Designing a minibinder against a Coprobacillaceae helix-turn-helix transcriptional regulator

Target sequence: MTIYYKDKTLPNRFKECRIANNFTQAELCKLLGFTGNKYTVYNYESNKRLPNIKTMIKMHKIFDVSLNYLLCLDDFKNHYDYIVNQLGMSEKMIQLYMELTCDYKLIKRINKYIHNHYKEYSDEIENKQ

Starting design: MTQKEKDENLPKAAKKYLRLLIEIIDFENTSDFSPKNQKKYRKMQKELIEAFVELALAFLAAE

All structures here are computed, and the effect of each edit is inferred from those models rather than measured.

What happens when L10T/R42E/L55T puts polar side chains in place of two leucines and reverses a charge?

Prediction: binding is essentially unchanged, so the starting design remains the parent, the best design so far and the base for the next mutant. In the binder's first helix, Leu10 rests on target Tyr113, which threonine only grazes. In the second helix, Thr55 gives up most of leucine's contact with target Ile110 and Ile114. Binder Glu42 loses arginine's contact with target Tyr82 but hydrogen-bonds to Gln86, so gains and losses may cancel.

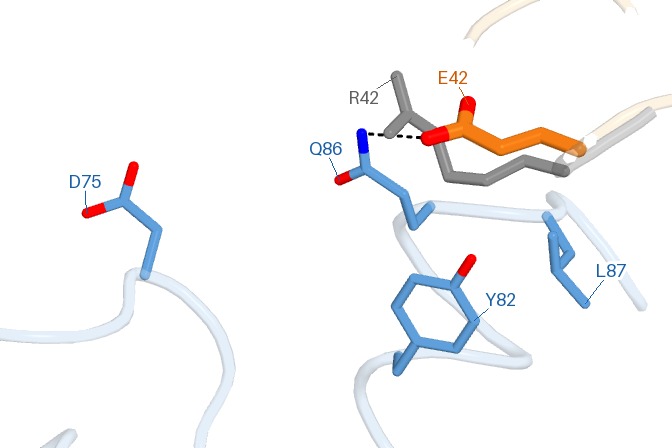
R42E beside target Tyr82, Gln86 and Leu87, with the old side chain gray, the new one orange and target residues blue. Each close-up shows one of several predicted models, with close polar atoms joined by dashes; the text follows the consensus of the predictions, so the two can differ.

How does the second helix respond to F52Y/V53A/F59R?

Prediction: a large loss, and the model can no longer place the binder reliably. In the parent, Phe52 lies against target Tyr97, Thr101, Ile107 and Ile110, Val53 against Met93, Leu96, Tyr97 and Leu100, and Phe59 against Arg109, Ile110 and Tyr113. This mostly hydrophobic surface probably fits poorly with an added hydroxyl, a shortened side chain and a positive charge near target Arg109, though the effects cannot be separated.

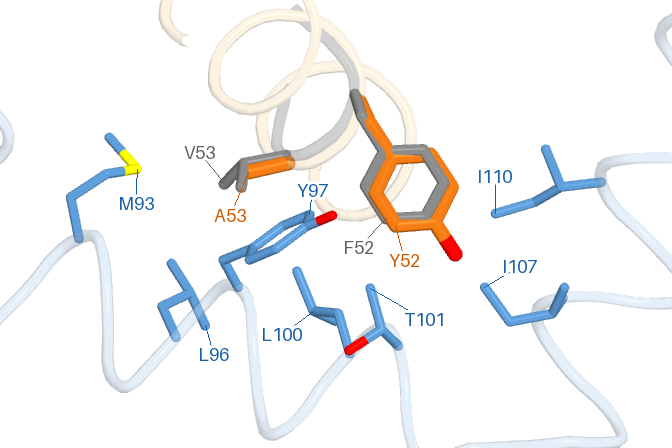
F52Y/V53A laid onto the parent's pose, near target Met93, Tyr97, Leu100 and Ile107.

What about K46F/F52M/L60D, spread along the same helix?

Prediction: the mutant is expected to be a much weaker binder, and it has no trustworthy docked position. The parent's Lys46 sits against target Leu87, Gly88 and Met89, and its Leu60 against target Leu106. A charged aspartate facing that leucine is a plausible cause, but the new ring at position 46 or the flexible methionine at 52 could contribute.

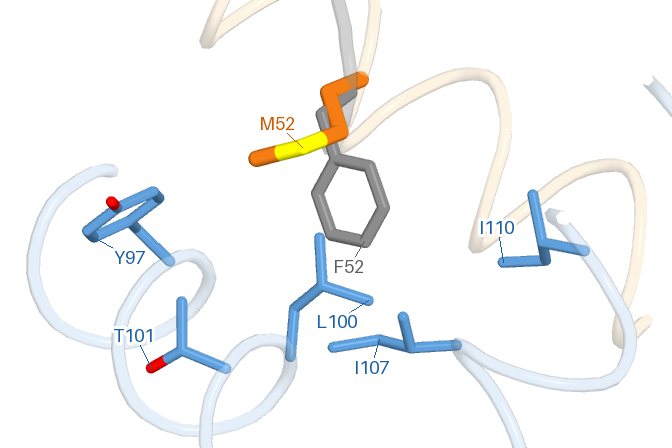
F52M with target Tyr97, Leu100, Thr101, Ile107 and Ile110.

What does F52A do alone?

Prediction: little changes, and the parent is kept. Alanine has no lasting contact where the ring met target Tyr97, Thr101, Ile107 and Ile110. Meanwhile binder Glu50 reaches target Met93 and binder Phe59 reaches Leu106, perhaps compensating. A residue can look central and still be dispensable, which suggests that losing this ring does not by itself explain the previous two results.

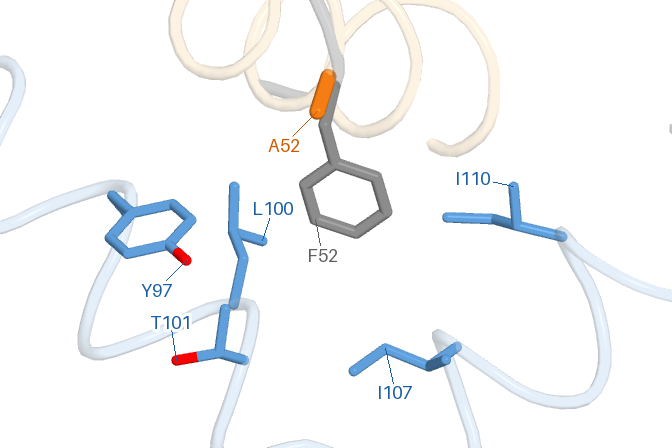
F52A facing target Tyr97, Thr101, Ile107 and Ile110.

And L55F, one helical turn further along?

Prediction: this mutant is expected to be a stronger binder, and it becomes the parent. Phenylalanine keeps leucine's contacts with target Ile110 and Ile114 and extends to Tyr113. Its broad ring probably covers this hydrophobic patch more fully. Because threonine was tolerated here in the first mutant, the position seems to offer extra packing without being essential.

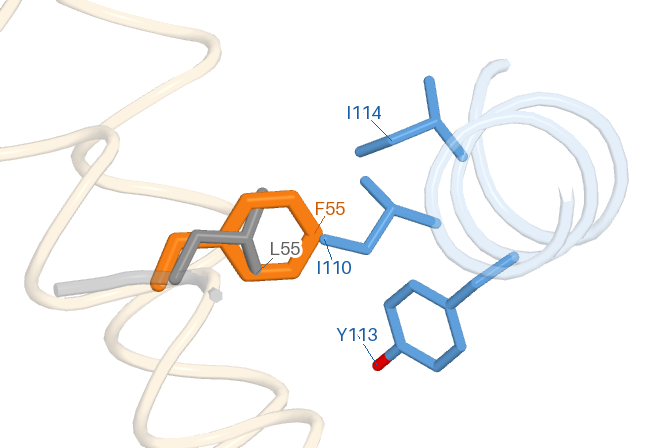
L55F among target Ile110, Tyr113 and Ile114.

With Phe55 in place, what comes of T2S/P11D/D32S?

Prediction: a gain, and all three edits pass into the new parent. Binder positions 2 and 32 lie in loops and stay clear of the target. Pro11, in the first helix, only brushes target Tyr113 and Tyr121, whereas Asp11 hydrogen-bonds to Tyr118. Binder Ala14 and Lys15 move from target Tyr121 to Tyr118, sacrificing the salt bridge from Lys15 to target Glu124, and binder Leu18 reaches Ile114. The new bond, or the removal of a helix-disrupting proline, may be responsible, but neither is tested alone.

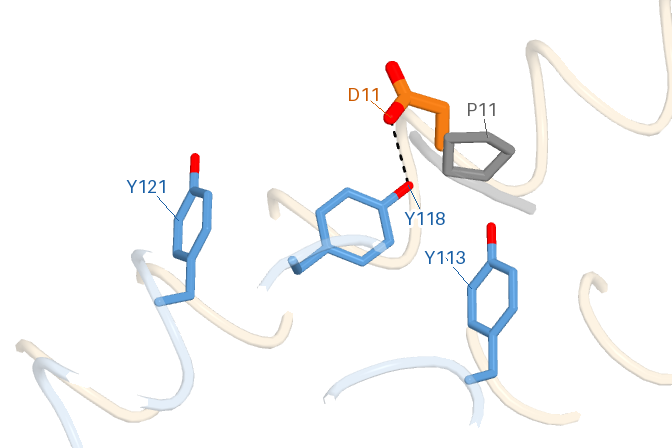
P11D near target Tyr113, Tyr118 and Tyr121.

What if D26S/E50Q/E63Y takes away three negative charges?

Prediction: a large loss. In the parent, Asp26 forms a salt bridge with target Lys128, and the terminal Glu63 forms another with target Arg109. Ser26 loses contact, and Tyr63 merely skims target Arg109 and Tyr113. Binder position 50 is marginal either way, so the missing charge pairs are the likelier explanation.

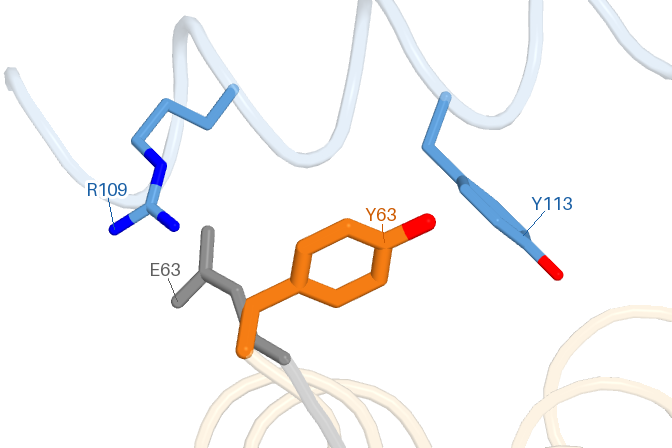
E63Y beside target Arg109 and Tyr113.

Does it matter which positive residue is used, as K46R asks?

Prediction: no appreciable change, so lysine stays. Both side chains lean on target Met89, presumably through their hydrocarbon stems, and arginine's larger head finds no new partner.

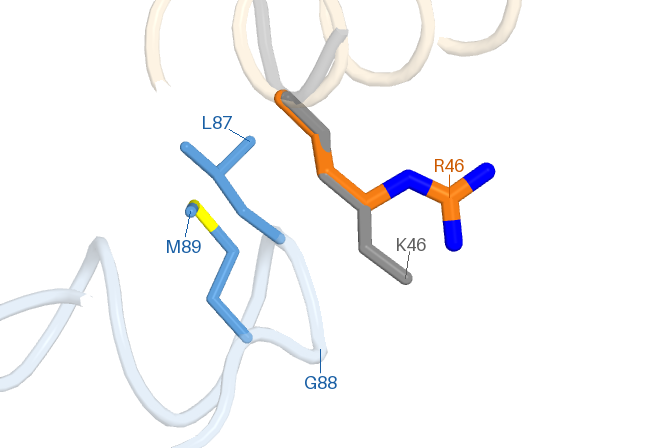
K46R alongside target Leu87, Gly88 and Met89.

What follows when D7E/D11P/S32D restores two starting residues and lengthens an aspartate?

Prediction: the mutant is expected to be a weaker binder. Binder positions 7 and 32 remain off the interface. Pro11 cannot hydrogen-bond to target Tyr118, and binder Ala14 and Lys15 return to target Tyr121, with the salt bridge to Glu124 restored. This strengthens the case for Asp11, although Ser32 changes with it again.

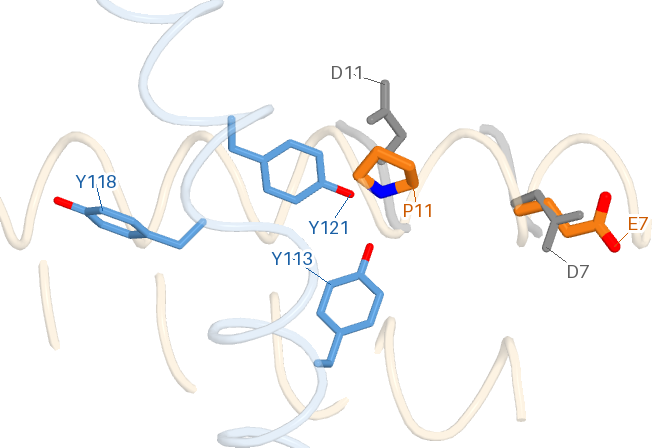
D11P/D7E, shown with target Tyr113, Tyr118 and Tyr121.

Where does D11E/L21A/E63S lead?

Prediction: to a loss. Binder Glu11 leaves target Tyr118 for Tyr121, bringing its charge close to the target's own Glu120 and Glu124, where repulsion is likely. Binder Ala21 lacks leucine's reach to target Ile125, and Ser63 reduces the salt bridge with target Arg109 to a hydrogen bond. Any of these could matter.

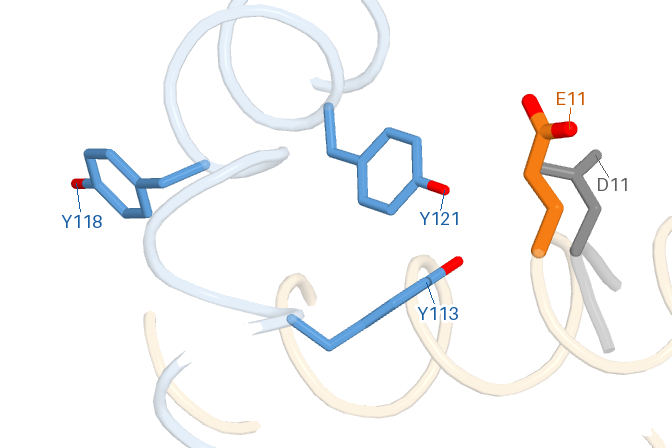
D11E near target Tyr113, Tyr118 and Tyr121.

How do the two helices take A14Q/R19A/F59M?

Prediction: a much weaker binder is expected, and it sits differently on the target. Binder Gln14 meets target Tyr113 instead of Tyr118, and Ala19 loses arginine's hydrogen bond to target Tyr121. Binder Met59 retains target Leu106, Arg109 and Ile110 but not Tyr113. Extra bulk at position 14 may help displace the first helix, though the other edits could do so too.

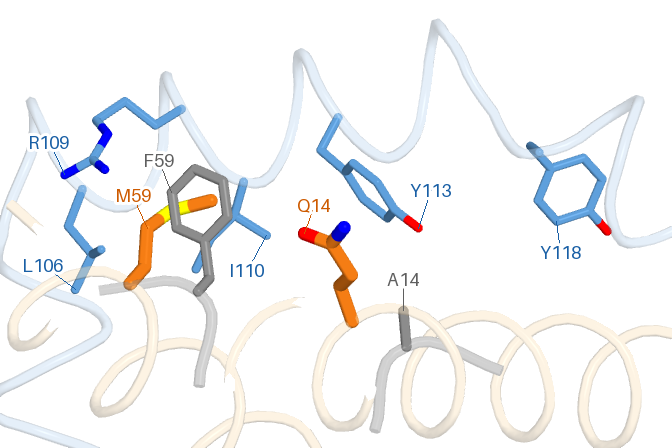
F59M/A14Q with target Leu106, Arg109, Ile110, Tyr113 and Tyr118.

What is the effect of L60A, near the end of the second helix?

Prediction: a large loss from this single edit. Alanine is too short to reach target Leu106, against which leucine rests. Far away, binder Asp11, Ala14 and Lys15 come off target Tyr118, and Asp11 approaches the like-charged target Glu120. Leu60 may therefore help seat the whole binder, which would also fit the earlier mutant containing L60D. Compared with F52A, it shows that a modest-looking contact can matter more than an extensive one.

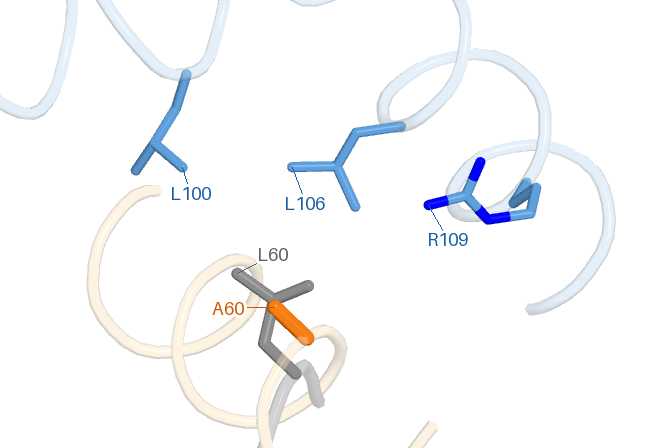
L60A opposite target Leu100, Leu106 and Arg109.

What do the larger hydrophobic side chains of A14M/R42W/Q45F bring?

Prediction: the mutant is expected to bind far more weakly. Binder Met14 swaps target Tyr118 for Tyr113, Ile114 and His117. Binder Trp42 keeps target Leu87 but loses Gln86, while Phe45 just meets Leu87 as glutamine did. Binder Ile22 and Ile25 lose contacts with target Ile125, Lys128 and Gln129. As with Gln14, added bulk may unseat the first helix, but no mutant isolates this.

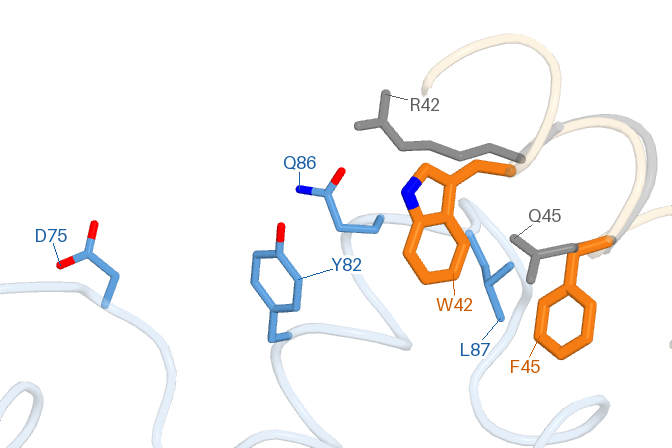
R42W/Q45F near target Tyr82, Gln86 and Leu87.

What does R19W do in the middle of the first helix?

Prediction: the loss is large. Binder Trp19 lies against target Ile125 but gives up arginine's hydrogen bond to Tyr121, and binder Asp11, Ala14 and Lys15 again leave target Tyr118. Arginine's long, polar side chain seems to help position this helix. Alanine, tried earlier in combination, also lacks that bond.

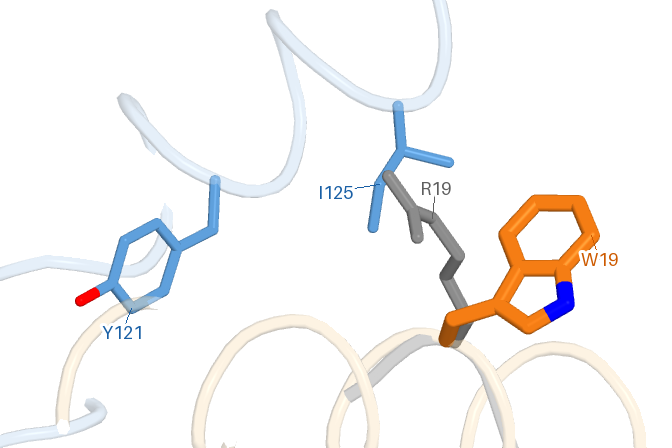
R19W beside target Tyr121 and Ile125.

How does K15A/I25F/F52L compare with the parent?

Prediction: it is expected to be a much weaker binder. Binder Ala15 touches target Tyr121 in place of Tyr118. Phe25 loses isoleucine's hold on target Lys128 and Gln129, and Leu52 only grazes target Tyr97 and Thr101. Since F52A was tolerated, admittedly in an earlier parent, the first-helix edits are the stronger suspects.

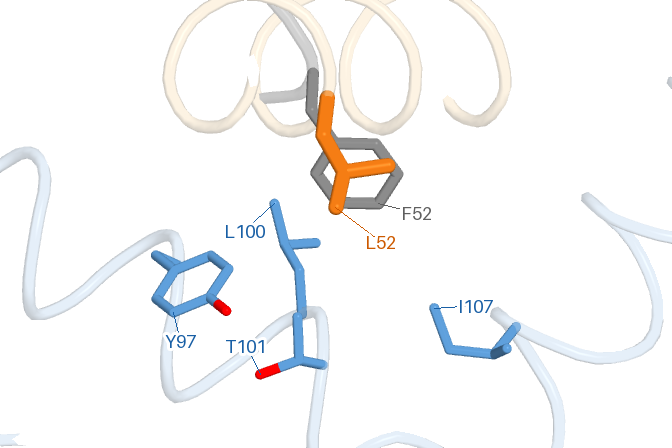
F52L facing target Tyr97, Leu100, Thr101 and Ile107.

What happens when E63Q keeps a side chain's shape and removes its charge?

Prediction: a loss. Binder Gln63 still hydrogen-bonds to target Arg109, but the salt bridge is gone, and the first helix slips off target Tyr118. This edit stands alone, so it supports a role for the negative charge, in agreement with the mutants carrying serine and tyrosine here.

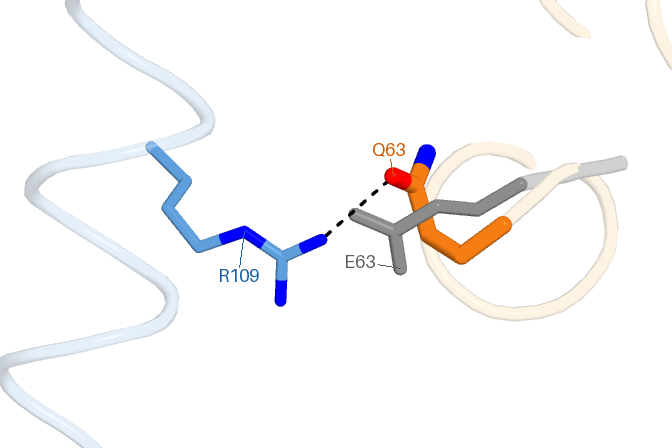
E63Q next to target Arg109.

What results from L10Y/I25L/E63D?

Prediction: a large loss. Binder Tyr10 meets target Tyr113 just as leucine does. Asp63 preserves the salt bridge with target Arg109, though the shorter side chain no longer lies against it. Binder Leu25, despite being an isomer of isoleucine, loses target Lys128 and Gln129, and the first helix leaves Tyr118. Shape may matter here as well as charge and hydrophobicity.

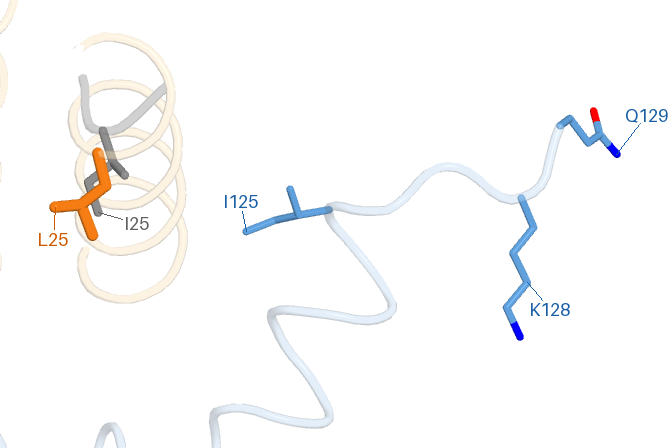
I25L near target Ile125, Lys128 and Gln129.

And if two of those positions are edited in L10Y/I25N/K46S?

Prediction: again a much weaker binder is expected. Binder Tyr10 stays on target Tyr113 and Ser46 on target Met89, while Asn25 loses contact and the first helix comes off target Tyr118. Every replacement of Ile25 detaches that position and accompanies a large predicted loss. None comes alone, however, and two share Tyr10, so the cause remains uncertain.

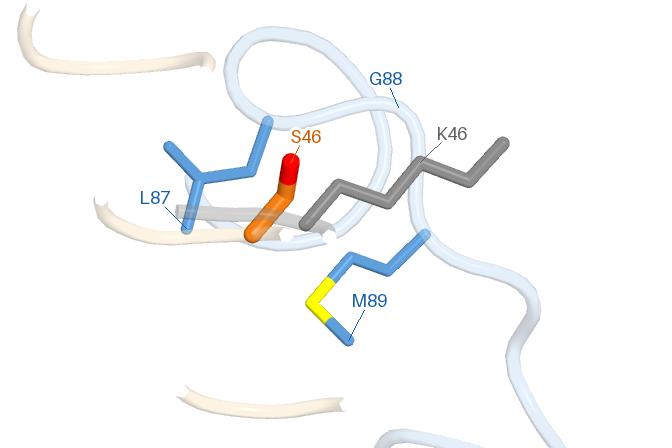
K46S alongside target Leu87, Gly88 and Met89.

The best design overall carries T2S/P11D/D32S/L55F. Its interface is modelled with confidence, and it is expected to be a much stronger binder than the starting design.

Final design: MSQKEKDENLDKAAKKYLRLLIEIIDFENTSSFSPKNQKKYRKMQKELIEAFVEFALAFLAAE

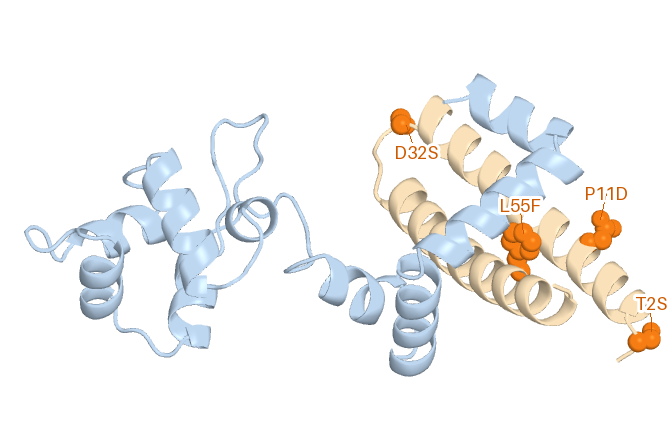
The whole final complex, with the target pale blue, the binder pale orange and side chains that differ from the start as orange spheres.

What does this target want from a binder? Along the second helix, the predictions favor hydrophobic side chains, most clearly Phe55 against target Ile110, Tyr113 and Ile114, and Leu60 against target Leu106. Binder Ile49, Val53, Ala56 and Phe59 complete this face, although none is tested alone. Position 52 tolerates alanine in the starting design, and position 46 accepts lysine or arginine.

Along the first helix, the predictions favor Asp11 bonded to target Tyr118, a small Ala14 and Lys15 against the same ring, and Arg19 bonded to target Tyr121. Binder Leu18, Leu21, Ile22 and Ile25 continue the packing toward the target's C-terminus. Acidic side chains suit the edges, with Glu63 paired to target Arg109 and Asp26 to target Lys128. Of these, only Arg19 and Glu63 have the support of single edits.

The predictions argue against shortening Leu60, putting tryptophan at position 19 or neutralizing Glu63. More tentatively, they discourage proline at position 11, bulk at 14, replacing Ile25, putting charges on the hydrophobic face and bringing an acid close to target Glu120 and Glu124.